User: A cysteine sits in a loop at the centre of this site on 5-formyltetrahydrofolate cyclo-ligase from Roseburia. I want to understand how a 63-residue minibinder fits around it.

Target sequence: METKAQIRKSYKQKRAMLNEESVRVMSEAICAAVENSAWYHEAERVGFYYPLGSEVQLTGLVTKAWAAGKKTCFPRVSGENMEFYEISDFSQLEEGCFHVMEPVESCAEPVVPELILIPGVVFDGFGNRAGYGKGYYDRYLTAHPDCIRAGIAYRMQVTGQIPAEPQDVRMQYLVTEDGITKIGG

Starting binder: RTIPEEMMDAIQEILGALARQLDAVEEAGGDDAAERMAEIRRQMGFHHDLYHEVRRLKRAAEQ

Backbone model:
């Protein structure tokens, strides 16, 4: 079985080959699926990520969340840890040293989202996820087990099985352009 | 290029190298892999914070 690092490298290459139109169309379908879910509708505070490169583009959904009066929060790292901070405008995000947009320092009060929309490089049908290798989401989710965990990915990022480690946290839902899959029972 | 900008670039190069090292340790595996990965992540956190401290000082000097 390939390691997570090997699988990650392969799927990063595959995702990088997606063209802009495919990214746009699939991202719109994913956002619509999330928006129409009961668990998204019920959440008053949702944890988002700001898309890096060809990741699923969630910014349209963020804008709709604000228009609907829903609170949104985005992660910022410090040391080995990650916390979420509420924003109400994209100007409250700035590029960090990993080239990921994160809340500006004046967003000082961490919050805990009821639902987290979780990025990754590859997912499997058991809810396992291989992220970018730094472990921030796994540590955060371990510390906050009550958060609803929805993995966000294109269908091409879903594989049969990836290796799982004791510290890994499984997704409860997986959302692709084909719709929502509830992981296990 | 200013000294803070050069420092920030150097820190990002270190972070890139640490990220590659993290991947290599994970790929190689072994009895100590988890401990070695944890140490690399600690170093990445330190350098991440150092980058942002330098950026904060750069911004303060530009005002």
């Amino acid at each position: 079985m390939e390691t997570k690092a090997q699988i990650r490298k392969s799927y990063k290459q595959k995702r990088a080959m997606l063209n802009e139109e495919s990214v746009r169309v699939m991202s719109e379908a994913i956002c619509a699926a999330v928006e129409n879910s009961a668990w998204y509708h019920e959440a008053e505070r949702v944890g988002f990520y700001y898309p890096l490169g060809s990741e699923v583009q969630l910014t349209g959904l963020v804008t709709k969340a604000w228009a609907a009066g829903k609170k949104t929060c985005f992660p910022r790292v410090s040391g080995e840890n990650m916390e979420f901070y509420e924003i109400s405008d994209f100007s409250q995000l700035e590029e960090g040293c990993f080239h990921v947009m994160e809340p500006v320092e004046s967003c000082a009060e961490p919050v805990v989202p009821e639902l987290i929309l979780i990025p990754g490089v590859v997912f499997d049908g058991f809810g396992n996820r291989a992220g970018y290798g730094k472990g921030y989401y796994d540590r955060y989710l371990t510390a906050h087990p009550d958060c609803i965990r929805a993995g966000i990915a294109y269908r091409m990022q879903v594989t049969g099985q990836i290796p799982a480690e004791p510290q890994d946290v499984r997704m409860q839902y997986l959302v692709t352009e084909d719709g929502i899959t509830k992981i296990g029972g | 290029r200013t000294i803070p900008e050069e420092m920030m670039d150097a820190i990002q190069e270190i972070l890139g190298a640490l990220a590659r090292q993290l991947d290599a340790v994970e790929e190689a595996g072994g009895d100590d892999a988890a401990e070695r990965m944890a140490e690399i992540r600690r170093q990445m956190g330190f350098h991440h914070d150092l980058y942002h401290e330098v950026r904060r000082l750069k911004r303060a000097a530009e005002q």

Model: That is the target's Cys97, which the binder approaches with two helices. Every structure and binding effect here is computed, not measured. Each round makes its swaps in the current lead, the best binder so far, and is judged against it.

User: What does G45Q do? Gly45, in the binder's second helix, only grazes target Gly79 and Glu80.

Model: Predicted affinity falls sharply, so the starting design stays. Gln45 hydrogen-bonds to the backbone of Gly79, but binder Asp23 loses its salt bridge to target Arg8. A side chain here may push the helices out of position.

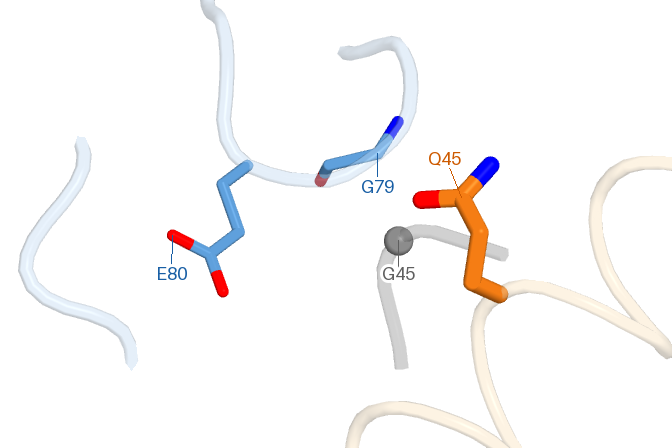
G45Q beside target Gly79 and Glu80, with the old residue gray, the new one orange and the target blue. Dashes in these pictures mark polar contacts in a single prediction; the text follows the consensus of the predictions, so the two can differ.

User: And M44I? Its neighbour Met44 rests against target Phe98 and Lys134.

Model: Predicted binding is stronger, and this becomes the current lead. Ile44 has the same partners, so the contacts don't explain the gain. Perhaps a shorter, branched side chain fits more snugly.

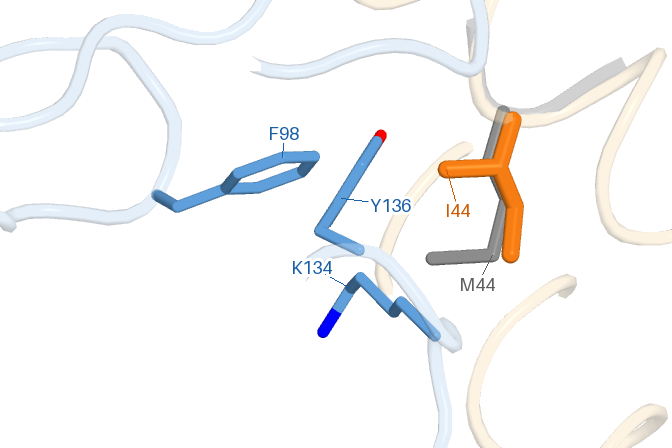
M44I with target Phe98, Lys134 and Tyr136.

User: G30N changes a binder loop glycine that has no lasting contact with the target.

Model: Predicted affinity holds level, and the swap is left behind. Asn30 also stays clear of the target.

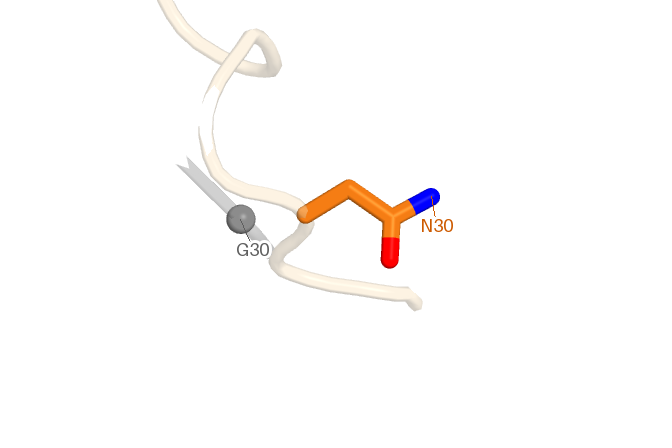
G30N, with no target residue near enough to draw.

User: What about D23F? Asp23, in the first helix, pairs with target Arg8.

Model: That is a large predicted loss, and the lead stands. Phe23 lies against target Tyr132 and Gly133, which apparently cannot make up for the missing salt bridge.

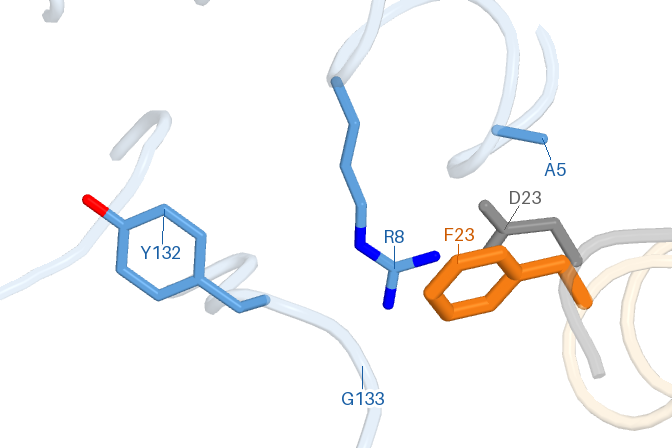
D23F with target Ala5, Arg8, Tyr132 and Gly133.

User: T2S/P4Y alters the binder's N-terminal end, where neither residue keeps a hold on the target.

Model: The modelled interaction is essentially unchanged, and neither swap is kept. Ser2 and Tyr4 find no regular partners either.

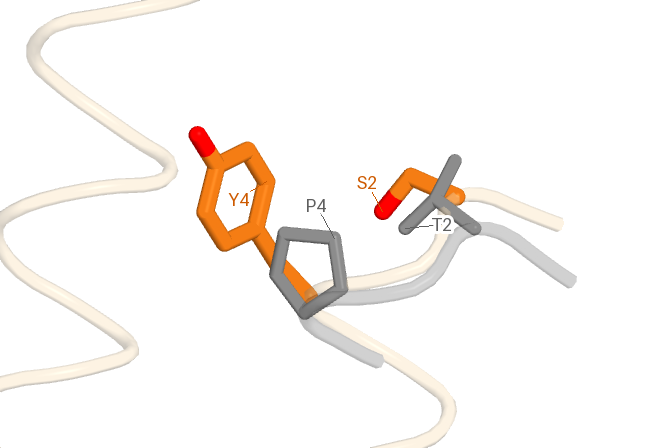
T2S/P4Y, with no target residue within drawing range.

User: How does R42A fare? Arg42, in the second helix, leans on target Glu80.

Model: Predicted binding is about the same, so Arg42 stays. Alanine hardly reaches Glu80, suggesting that this contact contributes little.

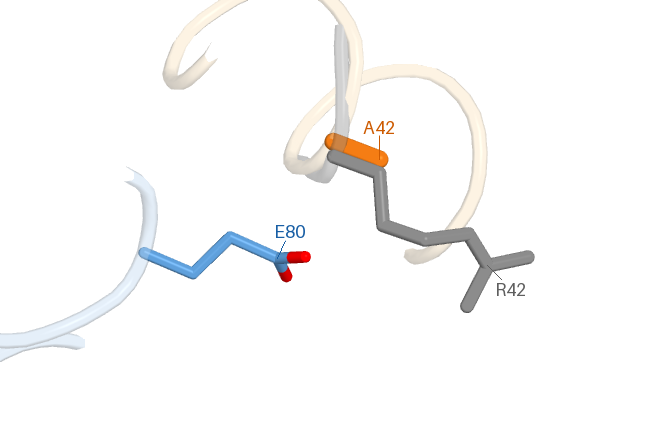
R42A beside target Glu80.

User: I44V shortens the isoleucine lying against target Phe98 and Lys134.

Model: There is no real predicted change, and the lead keeps isoleucine. Val44 touches the same residues, so either compact, branched side chain seems to serve.

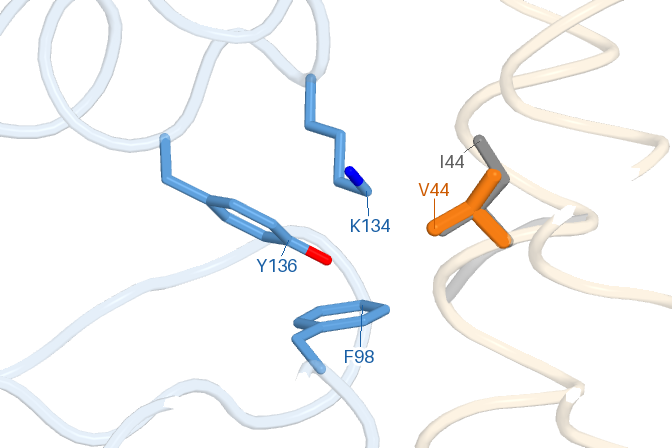
I44V with target Phe98, Lys134 and Tyr136.

User: And E27D? Glu27, in the first helix, touches and hydrogen-bonds to target Gln6.

Model: Predicted affinity stays put, as does the lead. Asp27 keeps those contacts and adds a hydrogen bond to target Thr3, which may be too exposed to water to count for much.

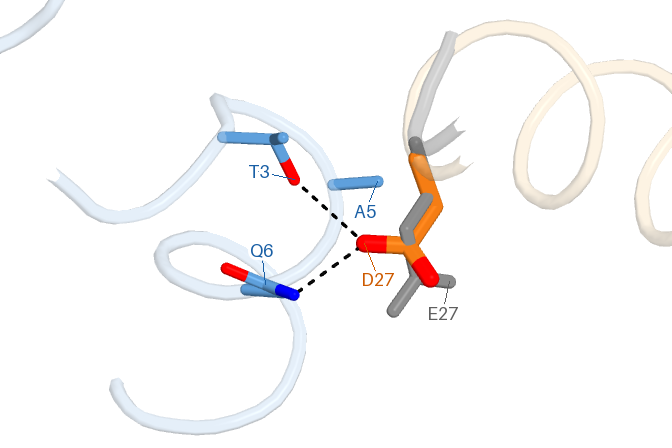
E27D with target Thr3, Ala5 and Gln6.

User: What happens with R55A? Arg55, in the second helix, forms a salt bridge with target Glu94 and hydrogen-bonds to the backbone of Glu95.

Model: The modelled interaction gets much weaker, and the swap is dropped. Ala55 holds nothing, and binder His52 also lets go of target Cys97. The arginine probably anchors this end of the helix to the acidic strand.

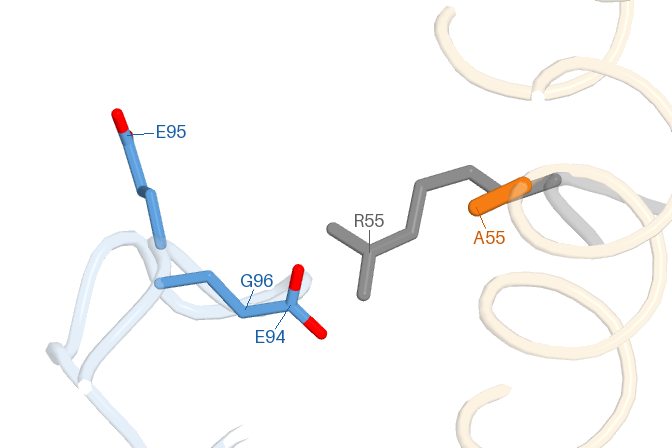
R55A with target Glu94, Glu95 and Gly96.

User: Q12W replaces a first-helix glutamine that hydrogen-bonds to the backbone of target Cys97.

Model: It is a far poorer predicted binder, so Gln12 stays. The bound arrangement is too uncertain to read contacts from. Tryptophan may simply be too bulky beside that loop.

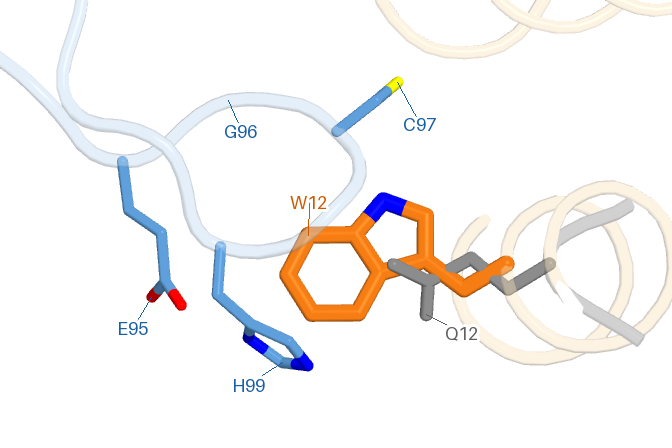
Q12W with target Glu95, Gly96, Cys97 and His99.

User: H48N/R59K changes the second helix twice. His48 sits against target Val77, Cys97 and Phe98, while Arg59 pairs with Glu94.

Model: Predicted affinity rises, and both swaps enter the lead. Asn48 hydrogen-bonds to the backbone of Val77 and still touches Cys97, while Lys59 keeps the salt bridge. Binder His52 leaves Cys97, and Gln12 settles against it. A smaller residue at 48 may fit better, but neither swap can be credited alone.

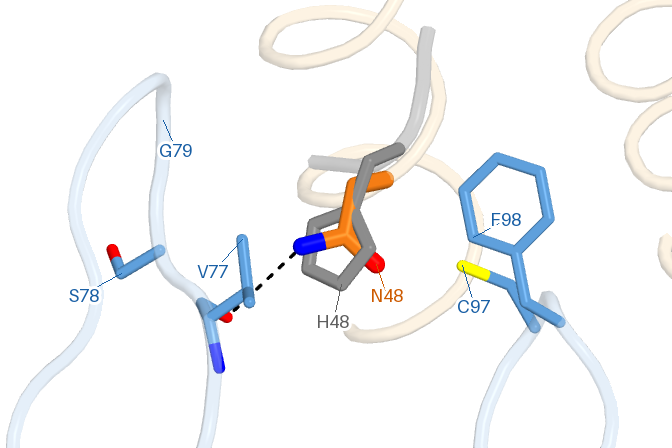
H48N with target Val77, Ser78, Gly79, Cys97 and Phe98.

User: What of E26I/R55Q? Glu26, in the first helix, pairs with target Arg8 but lies near the like-charged Glu165. Arg55 now bridges to target Glu94 and Glu102, alongside its Glu95 backbone bond.

Model: Predicted binding is much weaker, and both are discarded. Ile26 merely brushes the target. Gln55 still touches Glu94 and keeps the backbone bond, but forms no salt bridge. Lost charge pairing is the likely cause, though the two effects can't be separated.

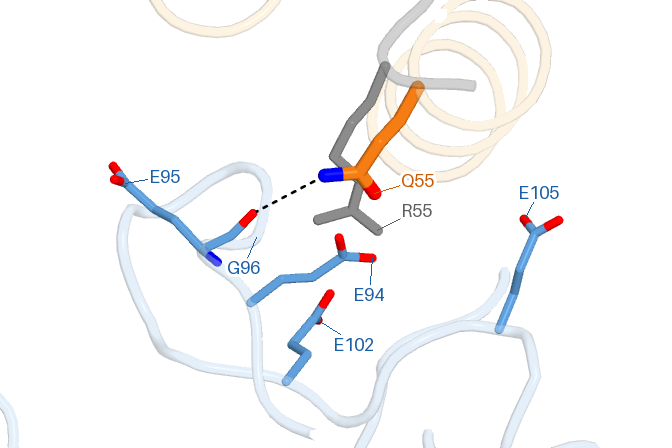
R55Q with target Glu94, Glu95, Gly96, Glu102 and Glu105.

User: D23I puts isoleucine in place of the aspartate paired with target Arg8.

Model: The result is a predicted loss, leaving the lead as it is. Ile23 meets target Gly133, while binder Arg41 loses its hydrogen bond to that residue's backbone. As with phenylalanine, nonpolar contact seems a poor substitute for the charge.

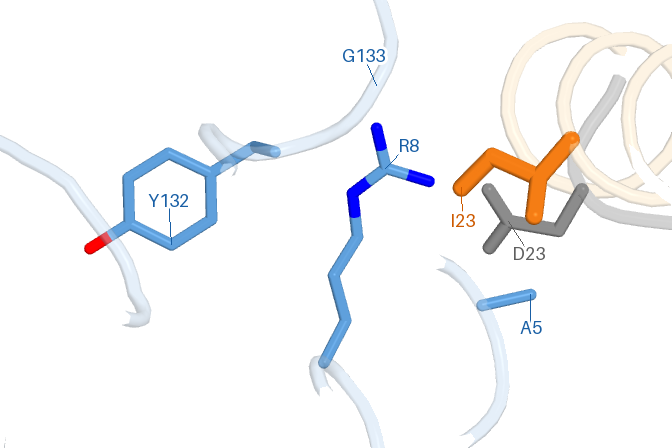
D23I with target Ala5, Arg8, Tyr132 and Gly133.

User: And N48V? Asn48 hydrogen-bonds to the backbone of target Val77 and touches Cys97.

Model: The modelled interaction gets stronger, and Val48 joins the lead. It nestles among target Val77, Ser78, Cys97 and Phe98, while binder Gln12 shifts its backbone bond from Cys97 to Gly96. Filling this largely nonpolar hollow appears to be worth more than the asparagine's hydrogen bond.

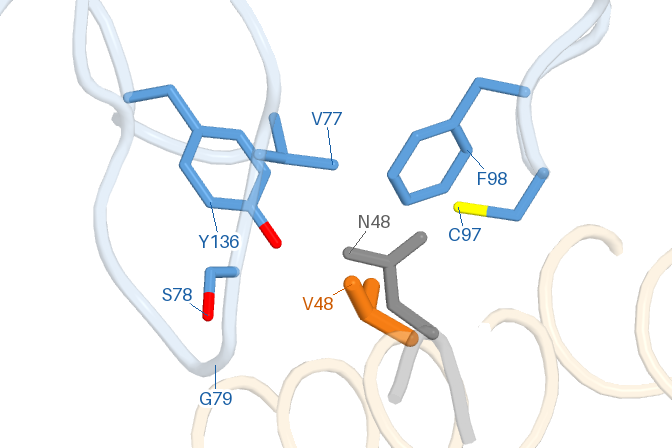
N48V with target Val77, Ser78, Gly79, Cys97, Phe98 and Tyr136.

User: In E26I/E27Q, Glu26 starts out paired with target Arg8, and Glu27 resting on Gln6.

Model: Predicted affinity falls, so both glutamates stay. Ile26 only skims target Gly133, and Gln27 moves onto Ala5. Losing the Arg8 salt bridge is a plausible reason, though either swap could contribute.

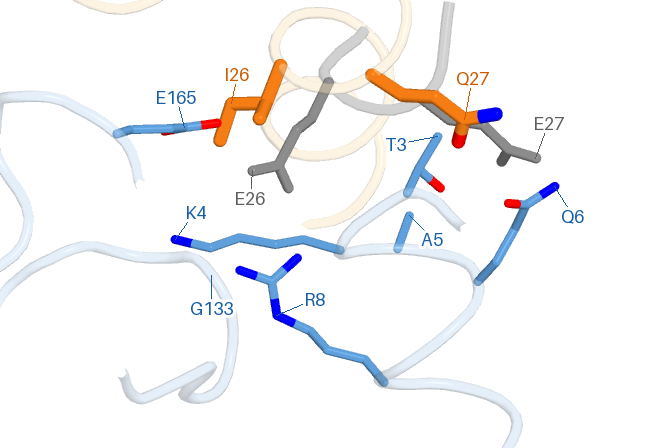
E26I/E27Q with target Thr3, Lys4, Ala5, Gln6, Arg8, Gly133 and Glu165.

User: How about E26Y/R56N? Glu26 has that Arg8 bridge, and Arg56, in the second helix, has one with target Glu105.

Model: This is a poorer predicted binder and is set aside. Tyr26 touches and hydrogen-bonds to target Glu165, and Asn56 hydrogen-bonds to Glu105. Binder Arg41 also loses its backbone bonds to target Gly133 and Lys134. Neutral hydrogen bonds probably don't repay the lost salt bridges, but each swap's share is unknown.

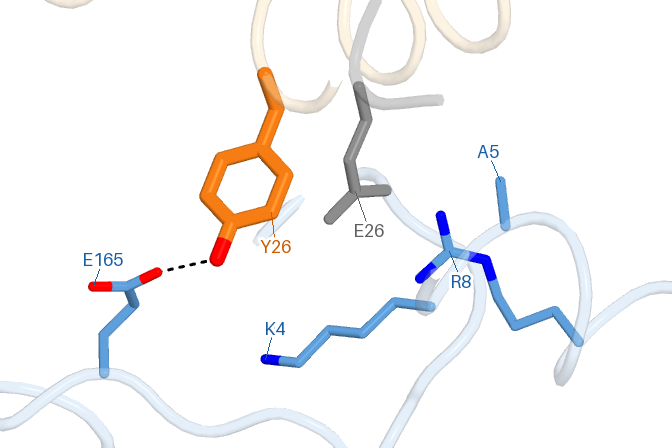
E26Y with target Lys4, Ala5, Arg8 and Glu165.

User: D23E lengthens the aspartate that pairs with target Arg8.

Model: Predicted binding is much the same, and Asp23 is retained. Glu23 keeps the salt bridge and touches target Ala5, although binder Arg41 loses its backbone bonds. Beside the phenylalanine and isoleucine results, this suggests that charge matters more than length.

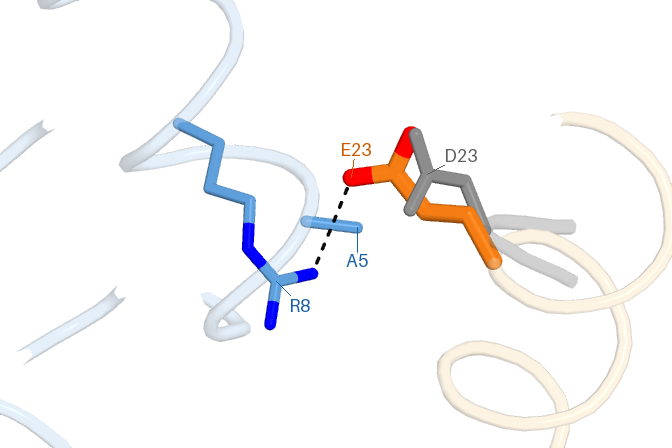
D23E with target Ala5 and Arg8.

User: What does I44Y/R55A do? Ile44 now only lightly touches target Phe98 and Tyr136, while Arg55 holds Glu94, Glu102 and the backbone of Glu95.

Model: Predicted affinity drops steeply, and neither swap is adopted. Tyr44 lies against target Lys134 and Tyr136, while Ala55 loses contact altogether. R55A alone already gives a large predicted loss, so the tyrosine's own effect is unclear.

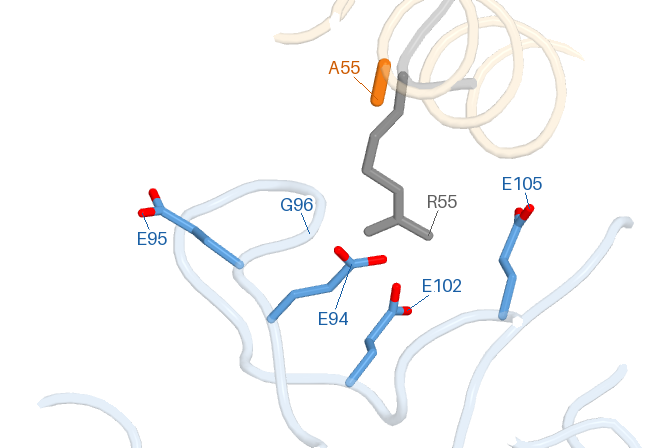
R55A with target Glu94, Glu95, Gly96, Glu102 and Glu105.

User: Which design comes out best, and what does this target want?

Model: The best carries M44I/H48V/R59K. It is a far better predicted binder than the start, with a confidently modelled interface.

Final binder: RTIPEEMMDAIQEILGALARQLDAVEEAGGDDAAERMAEIRRQIGFHVDLYHEVRRLKKAAEQ

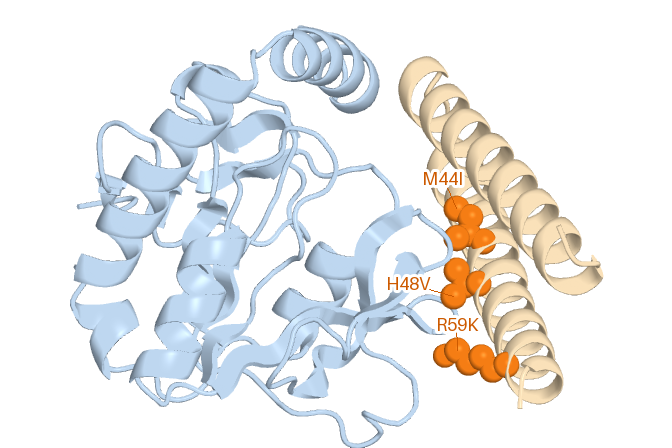
The final complex, target pale blue and binder pale orange, with side chains that differ from the start as orange spheres.

At the centre, the predictions favor compact, branched, nonpolar side chains: valine at binder position 48, among target Val77, Cys97 and Phe98, and isoleucine or valine at 44. Binder Leu15 and Tyr51 also cover Cys97, and Arg41 and Asp49 bond to the target's backbone, though none of these is varied.

On either side, they favor complementary charge. Target Arg8 calls for an acid at binder position 23, and probably at 26. The acidic patch of target Glu94, Glu102 and Glu105 suits binder Arg55 above all, with positive residues at 56 and 59 as likely support.

They favor keeping Gly45 and Gln12 over the bulkier replacements tried, and avoiding neutral residues in place of the charges at 23 and 55. Swaps at 2, 4, 30 and 42, or a shorter acid at 27, make little predicted difference.